A tyrosine on one helix of the target, a HEAT repeat domain-containing protein from Sphingobacteriales, is the landmark of this site. The starting nanobody meets it with CDR2, while CDR1 and CDR3 reach polar residues nearby.

Target: MLSQQLLAKLISSTIGKAKVLELTSTITEQQFPLCDLIDLTFHPDKKIAFRASWILENVLMQNANAYVTDLPYLLHRFPEVNHASSQRHYANILTRLTSSKGHPDIKAALANINMEPVVEKLFDWMIDPKVLVAVKCSAAEALMHLSQRYDWITEELRNQLEFLMRNGTAALQARGKMILKKIQTKS

Starting binder: QVQLVESGGGLVQAGGSLRLSCAASGSLSDFSNVGWYRQAPGKQRDFLAVIYSNGFTDYADSVKGRFTISRDNAKNTAYLQMNSLKVEDTAVYYCAARKSFGGTLDYWGQGTQVTVSS

Modelled complex:
């Protein structure tokens, strides 16, 4: 039976994608508490934190609606994410969870959670020069999704995207243009 | 498979306190979270509070500061301490235990009535 301590031990050494998928399956089959996996993403050993974040993304990408009751804890911890590899996985998770194409149960659960701290953190990532471009792009997309609920996001997101795109890579410019097109009708 | 039994409900004057208990026939530590909900006649069931296996708690805005959820793993019991009760708090109170995976593997108690008189 998998425990948080055993999982931490199993991911304390180098693992590849095949092992991540195996542990993802074990977590779902044994009904491992998601909050204990989330806690490992904040582990002081950065390699454990990174690998736990990778597994967390895979678990949620495969079956997020099975974890609806864990969303309050996930979103409570989100503003604490500072590790670069964890930022990437958490940004991808947020982009998926906030998508308009997501499961109705997820949409209903998110509507009952005050996500303003999450919005603030996503903007902090867009502003921070140390945050990777891929993370900024995912954060911007999650913010675009959340603008349906928090109207003030639209103007601030537009301003931040235009600023980033002036000095950004071709990938950032392409992604930013797509997001700007999608939000321009709200003003 | 797991049974939940609420107790501690009853009649209380506004401004008073009650402590609700949710006793489980199995181990509460096997669940991702345990929560309290309430339903007044003709209304939807409202979320009140949740406690996770790692000890994290969350509350609905309407009860934050007045209600406190806790658990005692040795007794397989979760508690809802309700202070500064208002007439609006009158409802049937339910506990539920939930697993992360499966979504539909929720276990509910039968409910306990709380009536707050003015």
């Amino acid at each position: 039976m998998l425990s948080q301590q055993l999982l931490a031990k199993l991911i304390s050494s180098t693992i590849g994608k095949a092992k991540v998928l195996e542990l993802t399956s074990t977590i779902t089959e044994q009904q491992f508490p998601l909050c204990d996996l989330i806690d490992l993403t904040f582990h002081p050993d950065k390699k454990i934190a990174f690998r736990a974040s990778w597994i967390l993304e895979n678990v949620l990408m495969q079956n997020a609606n099975a974890y609806v009751t864990d969303l309050p804890y996930l979103l409570h911890r989100f503003p604490e994410v500072n590790h670069a590899s964890s930022q990437r996985h958490y940004a991808n998770i947020l982009t998926r969870l906030t998508s308009s194409k997501g499961h109705p149960d997820i949409k209903a659960a998110l509507a009952n959670i005050n996500m303003e701290p999450v919005v603030e953190k996503l903007f902090d990532w867009m502003i921070d020069p140390k945050v990777l471009v891929a993370v900024k792009c995912s954060a911007a997309e999650a913010l675009m999704h959340l603008s349906q609920r928090y109207d003030w996001i639209t103007e601030e997101l537009r301003n931040q995207l235009e600023f980033l795109m002036r000095n950004g890579t071709a990938a950032l410019q392409a992604r930013g243009k797509m997001i700007l097109k999608k939000i321009q009708t709200k003003s | 498979q797991v049974q939940l039994v609420e107790s501690g409900g009853g009649l209380v004057q506004a401004g008073g306190s009650l402590r609700l208990s949710c006793a489980a026939s199995g181990s509460l530590s096997d669940f991702s979270n345990v929560g309290w909900y309430r339903q007044a006649p003709g209304k939807q069931r409202d979320f009140l509070a949740v406690i996770y296996s790692n000890g994290f708690t969350d509350y609905a805005d309407s009860v934050k500061g007045r209600f406190t959820i806790s658990r005692d793993n040795a007794k397989n019991t979760a508690y809802l301490q309700m202070n500064s009760l208002k007439v609006e708090d009158t409802a049937v109170y339910y506990c539920a235990a939930r697993k992360s995976f499966g979504g539909t593997l929720d276990y509910w108690g039968q409910g306990t009535q709380v009536t707050v008189s003015s």

All structures and binding effects here are computed, not measured. Numbering is sequential along each chain, and every mutation is in the binder.

## Step 1: N33W

N33, in CDR1, hydrogen-bonds to target T69. When N33W is modeled, the complex is greatly destabilized. No reliable pose emerges, perhaps because the indole is too bulky for this polar contact.

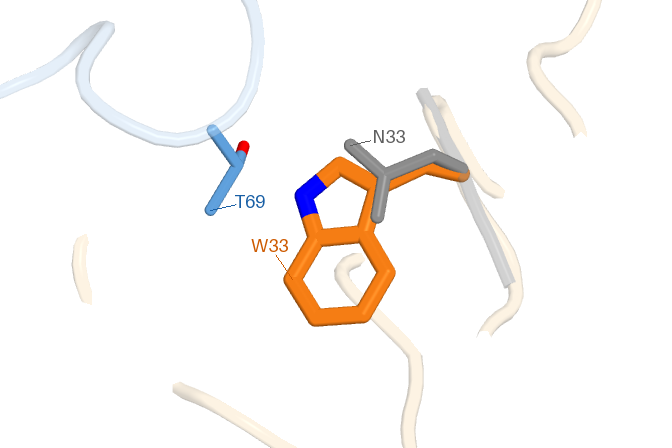
N33W overlaid on the earlier pose near target T69, with the old side chain gray, the new one orange and target residues blue. These views use one predicted model apiece and draw its polar contacts as dashes; some don't hold up in repeat predictions, and the text doesn't count them.

## Step 2: S100N

S100, in CDR3, rests against target Y67 and hydrogen-bonds to D70 and the L34 backbone. When you put in S100N, predicted affinity falls. The pose becomes uncertain; the amide may not fit where the hydroxyl does.

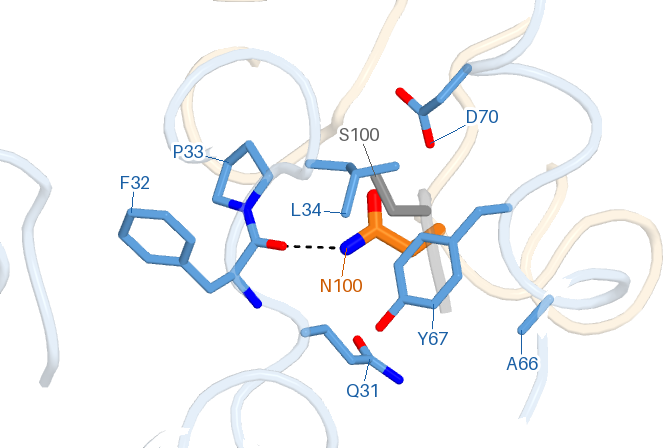
S100N with target L34, Y67 and D70.

## Step 3: G103S

Consider G103S, at a CDR3 glycine that grazes target A66. Predicted affinity is lower than for the current lead, with no dependable pose. The loop may need glycine's backbone freedom.

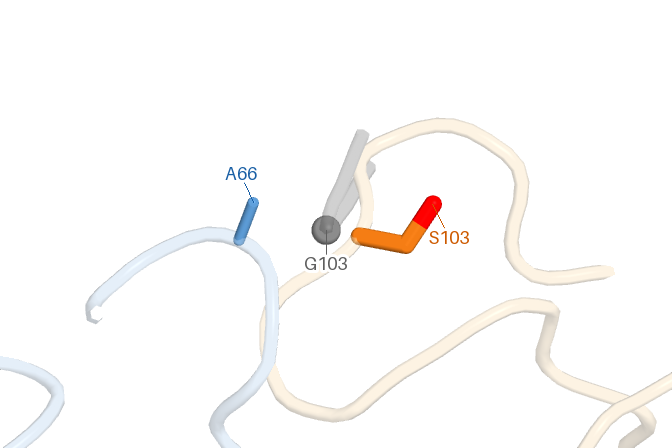
G103S overlaid on the earlier pose near target A66.

## Step 4: S100Q

S100Q replaces the serine that touches target L34, Y67 and D70. The modeled complex is severely destabilized and has no convincing arrangement. The longer amide fares worse than asparagine, suggesting limited room.

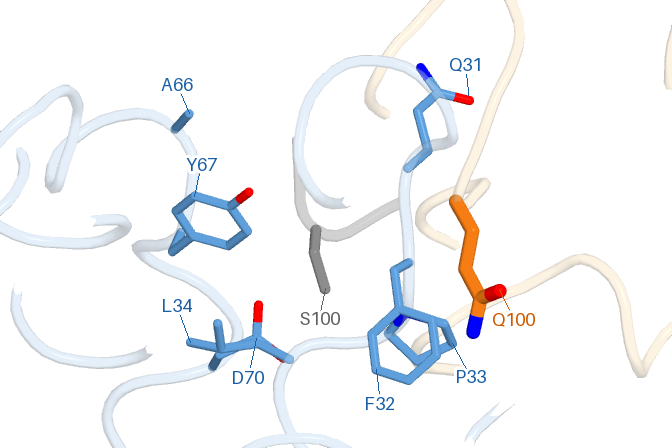
S100Q overlaid on the earlier pose near target L34, Y67 and D70.

## Step 5: D58Y

D58, in CDR2, only brushes target P72. With D58Y, predicted affinity rises, and this becomes the current lead. The tyrosine packs on P72, whose ring probably suits an aromatic face better than a carboxylate. Binder Y52 also gains packing on target D70, and the binder's F101 backbone bonds to target Q31.

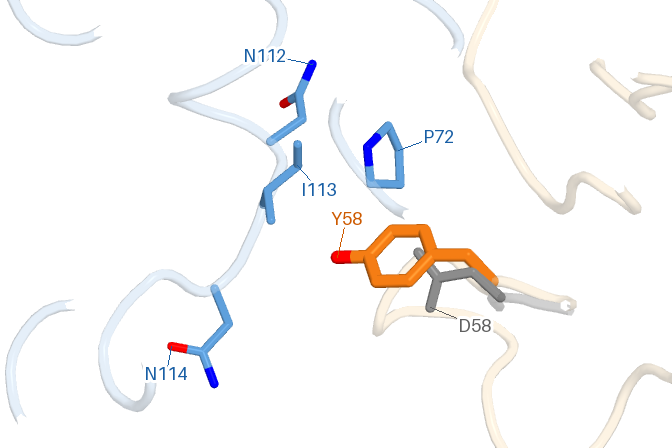
D58Y with target P72, N112, I113 and N114.

## Step 6: N54E, Y58N, K99L

Consider N54E, Y58N and K99L together. In CDR2, N54 packs on target C35 and hydrogen-bonds to D39 and the landmark Y73, while Y58 covers P72. In CDR3, K99 lies against target Q31. Predicted affinity is much lower, and the pose is unresolved. Glutamate may repel target D39, but no mutation can be singled out.

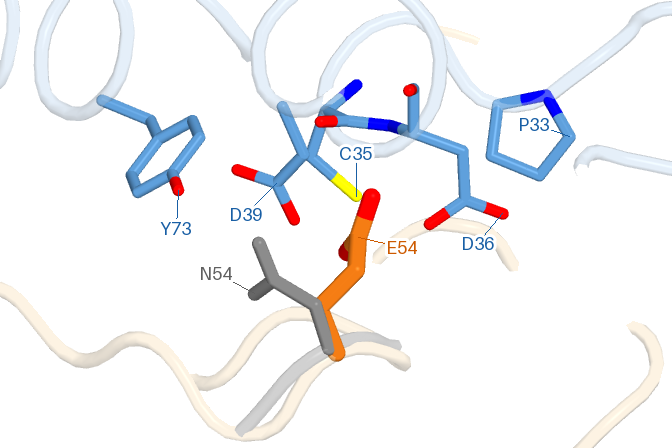
N54E overlaid on the earlier pose near target C35, D36, D39 and Y73.

## Step 7: N33Q

N33Q lengthens the amide that bonds to target T69. The modeled complex is strongly stabilized, giving a new current lead. Q33 packs on T69 and hydrogen-bonds to both T69 and D70, so the extra reach probably helps.

CDR3 contacts shift too: R98 gains a hydrogen bond to target T69, S100 lets go of target Y67 and D70, and F101 loses its backbone bond to target Q31.

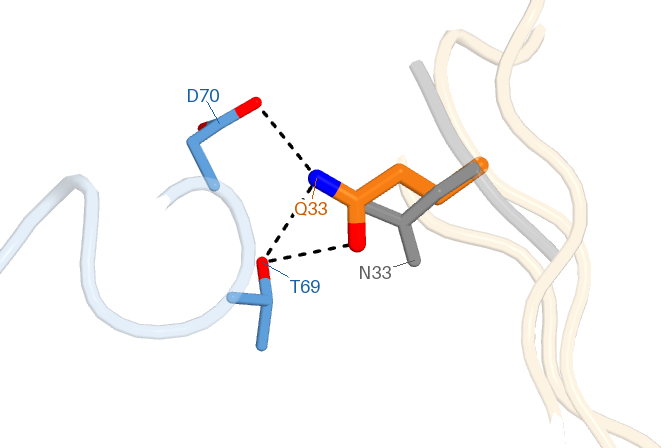
N33Q with target T69 and D70.

## Step 8: F56I, Y58I, G103V

In CDR2, F56 packs on target Y73 and H76, and Y58 lies on P72, now also bonding to the N112 backbone. G103 skims target A66. When you introduce F56I, Y58I and G103V, predicted affinity plunges. No trustworthy pose remains. Losing the flat rings, stiffening CDR3, or both could be responsible.

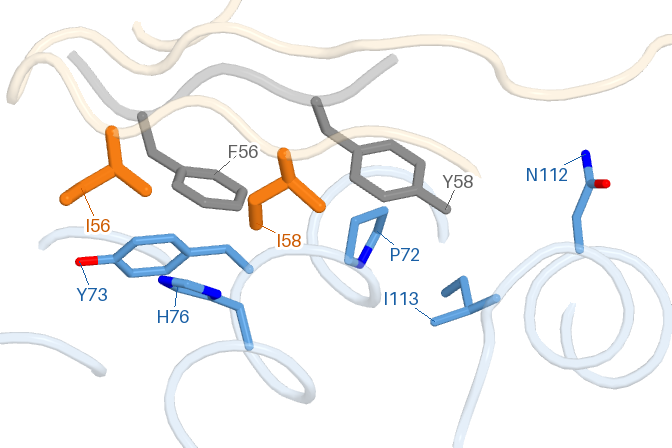
F56I and Y58I with target P72, Y73, H76 and N112.

## Step 9: G102T

Consider G102T, at another CDR3 glycine glancing off target A66. Predicted affinity is lowered relative to the current lead. Threonine only brushes target Q31 and A66, so contacts do not explain the loss; its branching may strain the loop.

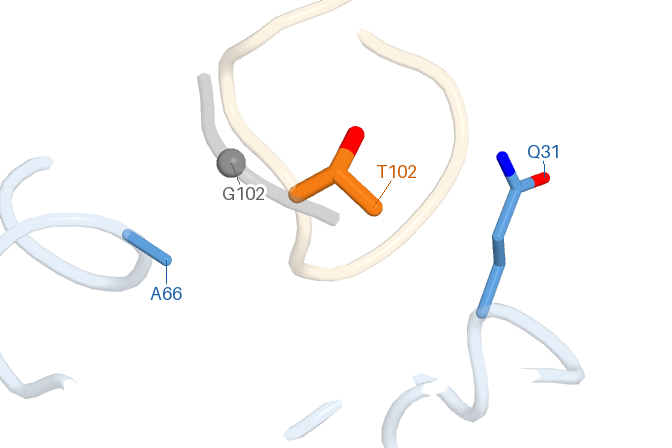
G102T with target Q31 and A66.

## Step 10: F56R, Y58R, S100A

F56R and Y58R replace the rings on target Y73, H76 and P72, while S100A trims a serine now just grazing target Q31. The modeled complex is heavily destabilized, its pose in doubt. Flexible, charged arginines may substitute poorly for aromatic rings, though the effects cannot be separated.

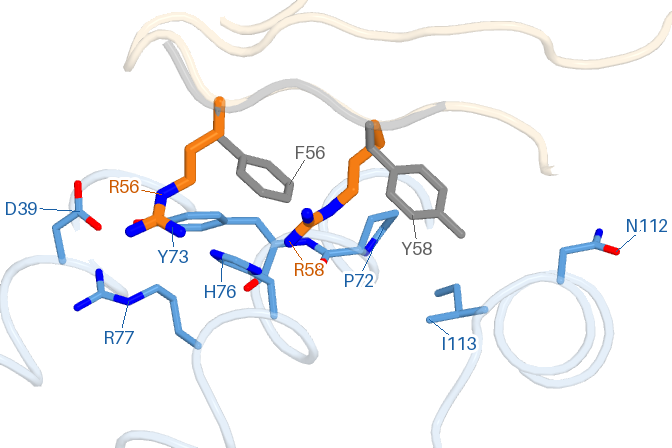
F56R and Y58R overlaid on the earlier pose near target P72, Y73, H76 and R77.

## Step 11: F56Y, R98K, K99G

F56 packs on target Y73 and H76. In CDR3, R98 hydrogen-bonds to target T69 and the A66 backbone, and K99 scarcely reaches Q31. When you make F56Y, R98K and K99G, predicted affinity rises, and all three enter the current lead.

Y56 preserves the aromatic packing, and G99 stays marginal. K98 keeps the backbone bond and trades T69 for a salt bridge with target D70. That charge pairing plausibly helps, but the credit belongs to the set.

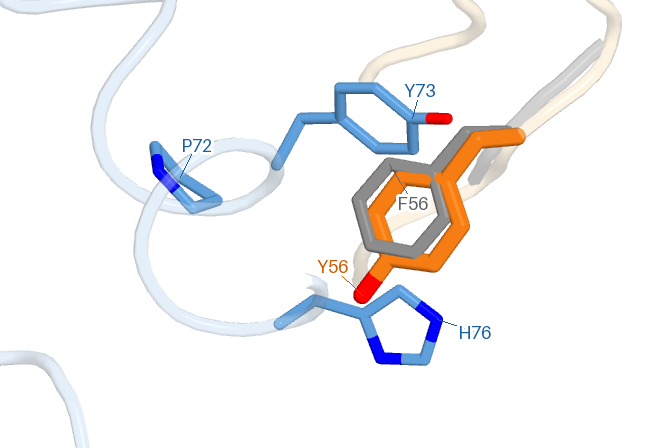
F56Y with target P72, Y73 and H76.

## Step 12: L105F

Consider L105F, at a CDR3 leucine in faint contact with target Q31. Predicted affinity is essentially unchanged, so the current lead keeps leucine. The phenylalanine does pack on target T69, showing that an added contact need not bring a gain.

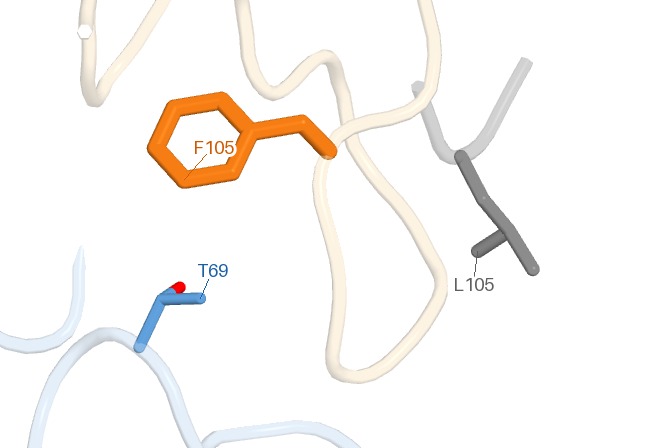
L105F near target T69, with the old binder overlaid on the new pose.

## Step 13: Q33S

Q33 packs on target T69 and bonds to T69 and D70. When Q33S is modeled, the complex is sharply destabilized. Serine hardly reaches T69, and a new hydrogen bond from binder Y56 to target H76 does not compensate. With tryptophan also disfavored, the position seems to need a long but slender polar group.

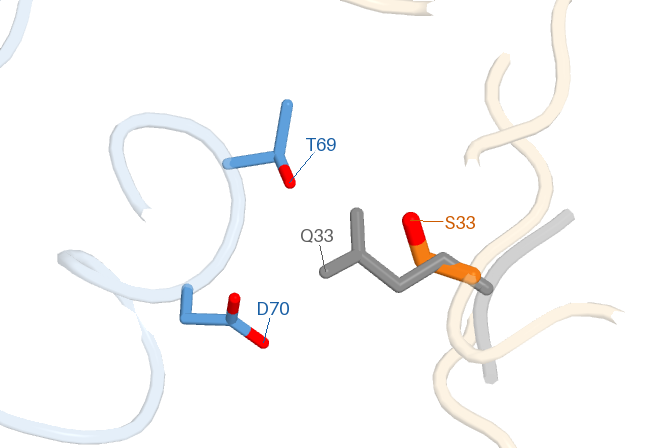
Q33S with target T69 and D70.

## Step 14: N54G

N54 touches target C35 and bonds to D39 and Y73. When you substitute N54G, predicted affinity falls steeply. Glycine makes no lasting contact, and binder Y52 loses its packing on target C35 and D70, although binder Y58 gains target I113. The asparagine likely both grips the target and steadies CDR2.

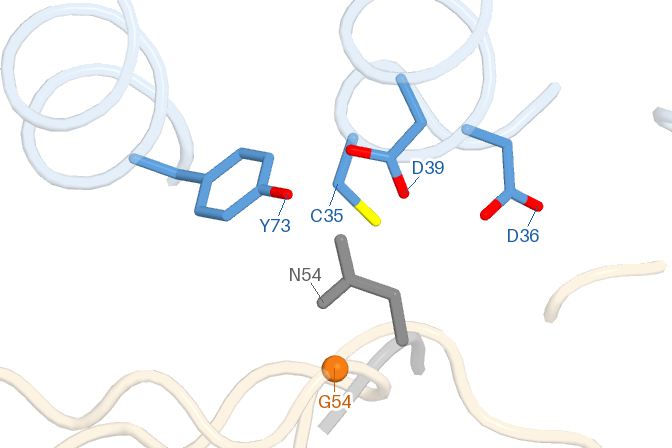
N54G with target C35, D36, D39 and Y73.

## Step 15: S53P

Consider S53P, at a CDR2 serine lightly touching target P33, C35 and D36. Predicted affinity is greatly lowered. Proline packs on C35, but binder S32 loses its packing on target P33. The rigid ring may distort or crowd the loop.

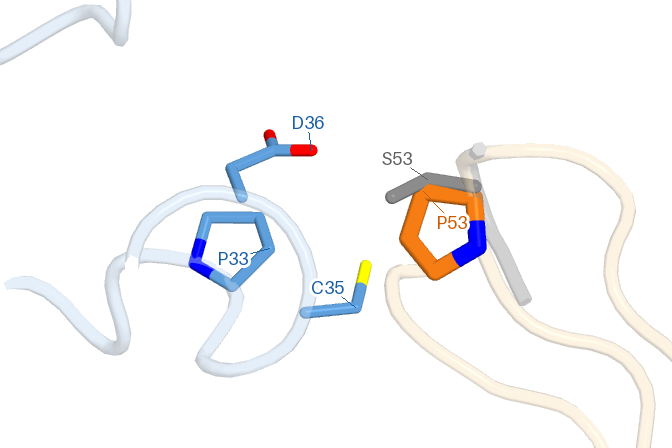
S53P with target P33, C35 and D36.

## Step 16: Y52W

Y52, in CDR2, packs on target C35, D70 and Y73 and bonds to the T69 backbone. With Y52W, the modeled complex is much less stable. Tryptophan keeps that packing, adds P72 and moves its hydrogen bond to D70. Binder Q33 takes over the T69 backbone and binder Y56 bonds to target H76, while binder S32 leaves target P33. These contacts do not account for the loss; the larger ring may force an awkward fit.

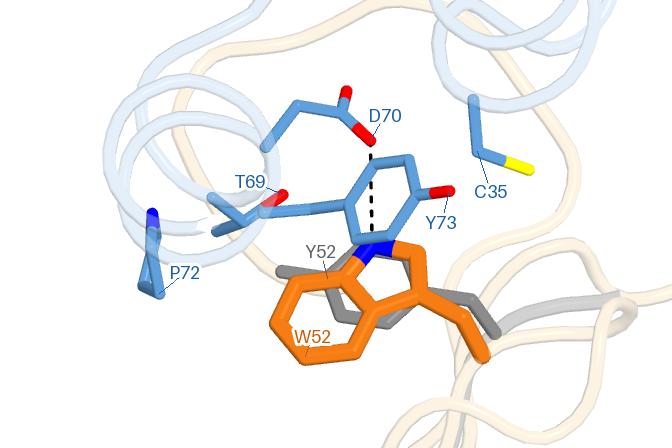
Y52W with target C35, T69, D70, P72 and Y73.

## Step 17: S53F

S53F puts an aromatic ring where serine skirts target P33, C35 and D36. Predicted affinity drops far below that of the current lead. Phenylalanine merely grazes C35 and D36. Together with proline, this suggests that the loop prefers a small polar residue here.

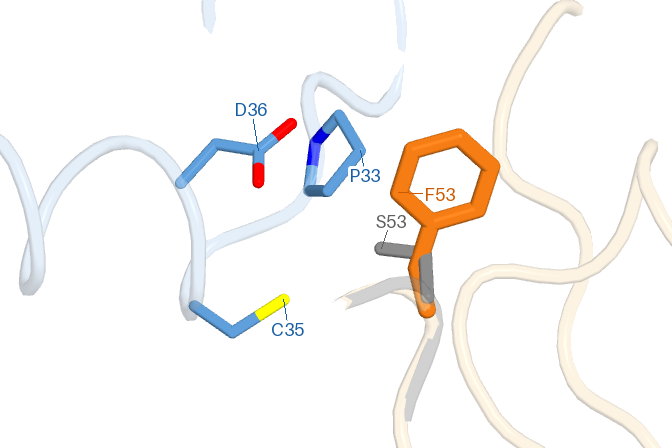
S53F with target P33, C35 and D36.

## What the target wants

The best design is that of step 11, carrying N33Q, F56Y, D58Y, R98K and K99G. Its interface is confidently modeled, and its predicted binding is far better than at the start.

Final binder: QVQLVESGGGLVQAGGSLRLSCAASGSLSDFSQVGWYRQAPGKQRDFLAVIYSNGYTYYADSVKGRFTISRDNAKNTAYLQMNSLKVEDTAVYYCAAKGSFGGTLDYWGQGTQVTVSS

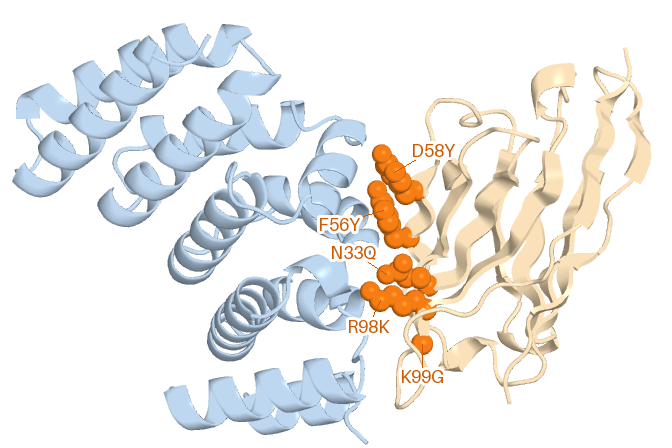
The final complex, with the target pale blue, the binder pale orange and side chains that differ from the start as orange spheres.

The predictions favor an aromatic CDR2: Y52 against target C35, D70 and Y73, tyrosine or phenylalanine at 56 against target Y73 and H76, and Y58 on target P72. Among these rings, N54 supplies a neutral amide for target D39 and Y73.

Target T69 and D70 call for polar partners with reach, above all binder Q33. Binder K98 adds a positive charge beside D70, though it is never tested alone. At the edge, binder S32 packs on target P33 and binder F101 on target M1.

The predictions discourage tryptophan at binder positions 33 and 52, shortening Q33 or N54, and proline or phenylalanine at 53. They also favor keeping G102 and G103 and, at least in the starting pose, a small residue at 100. Light contact with the target does not mean that a position is free to change.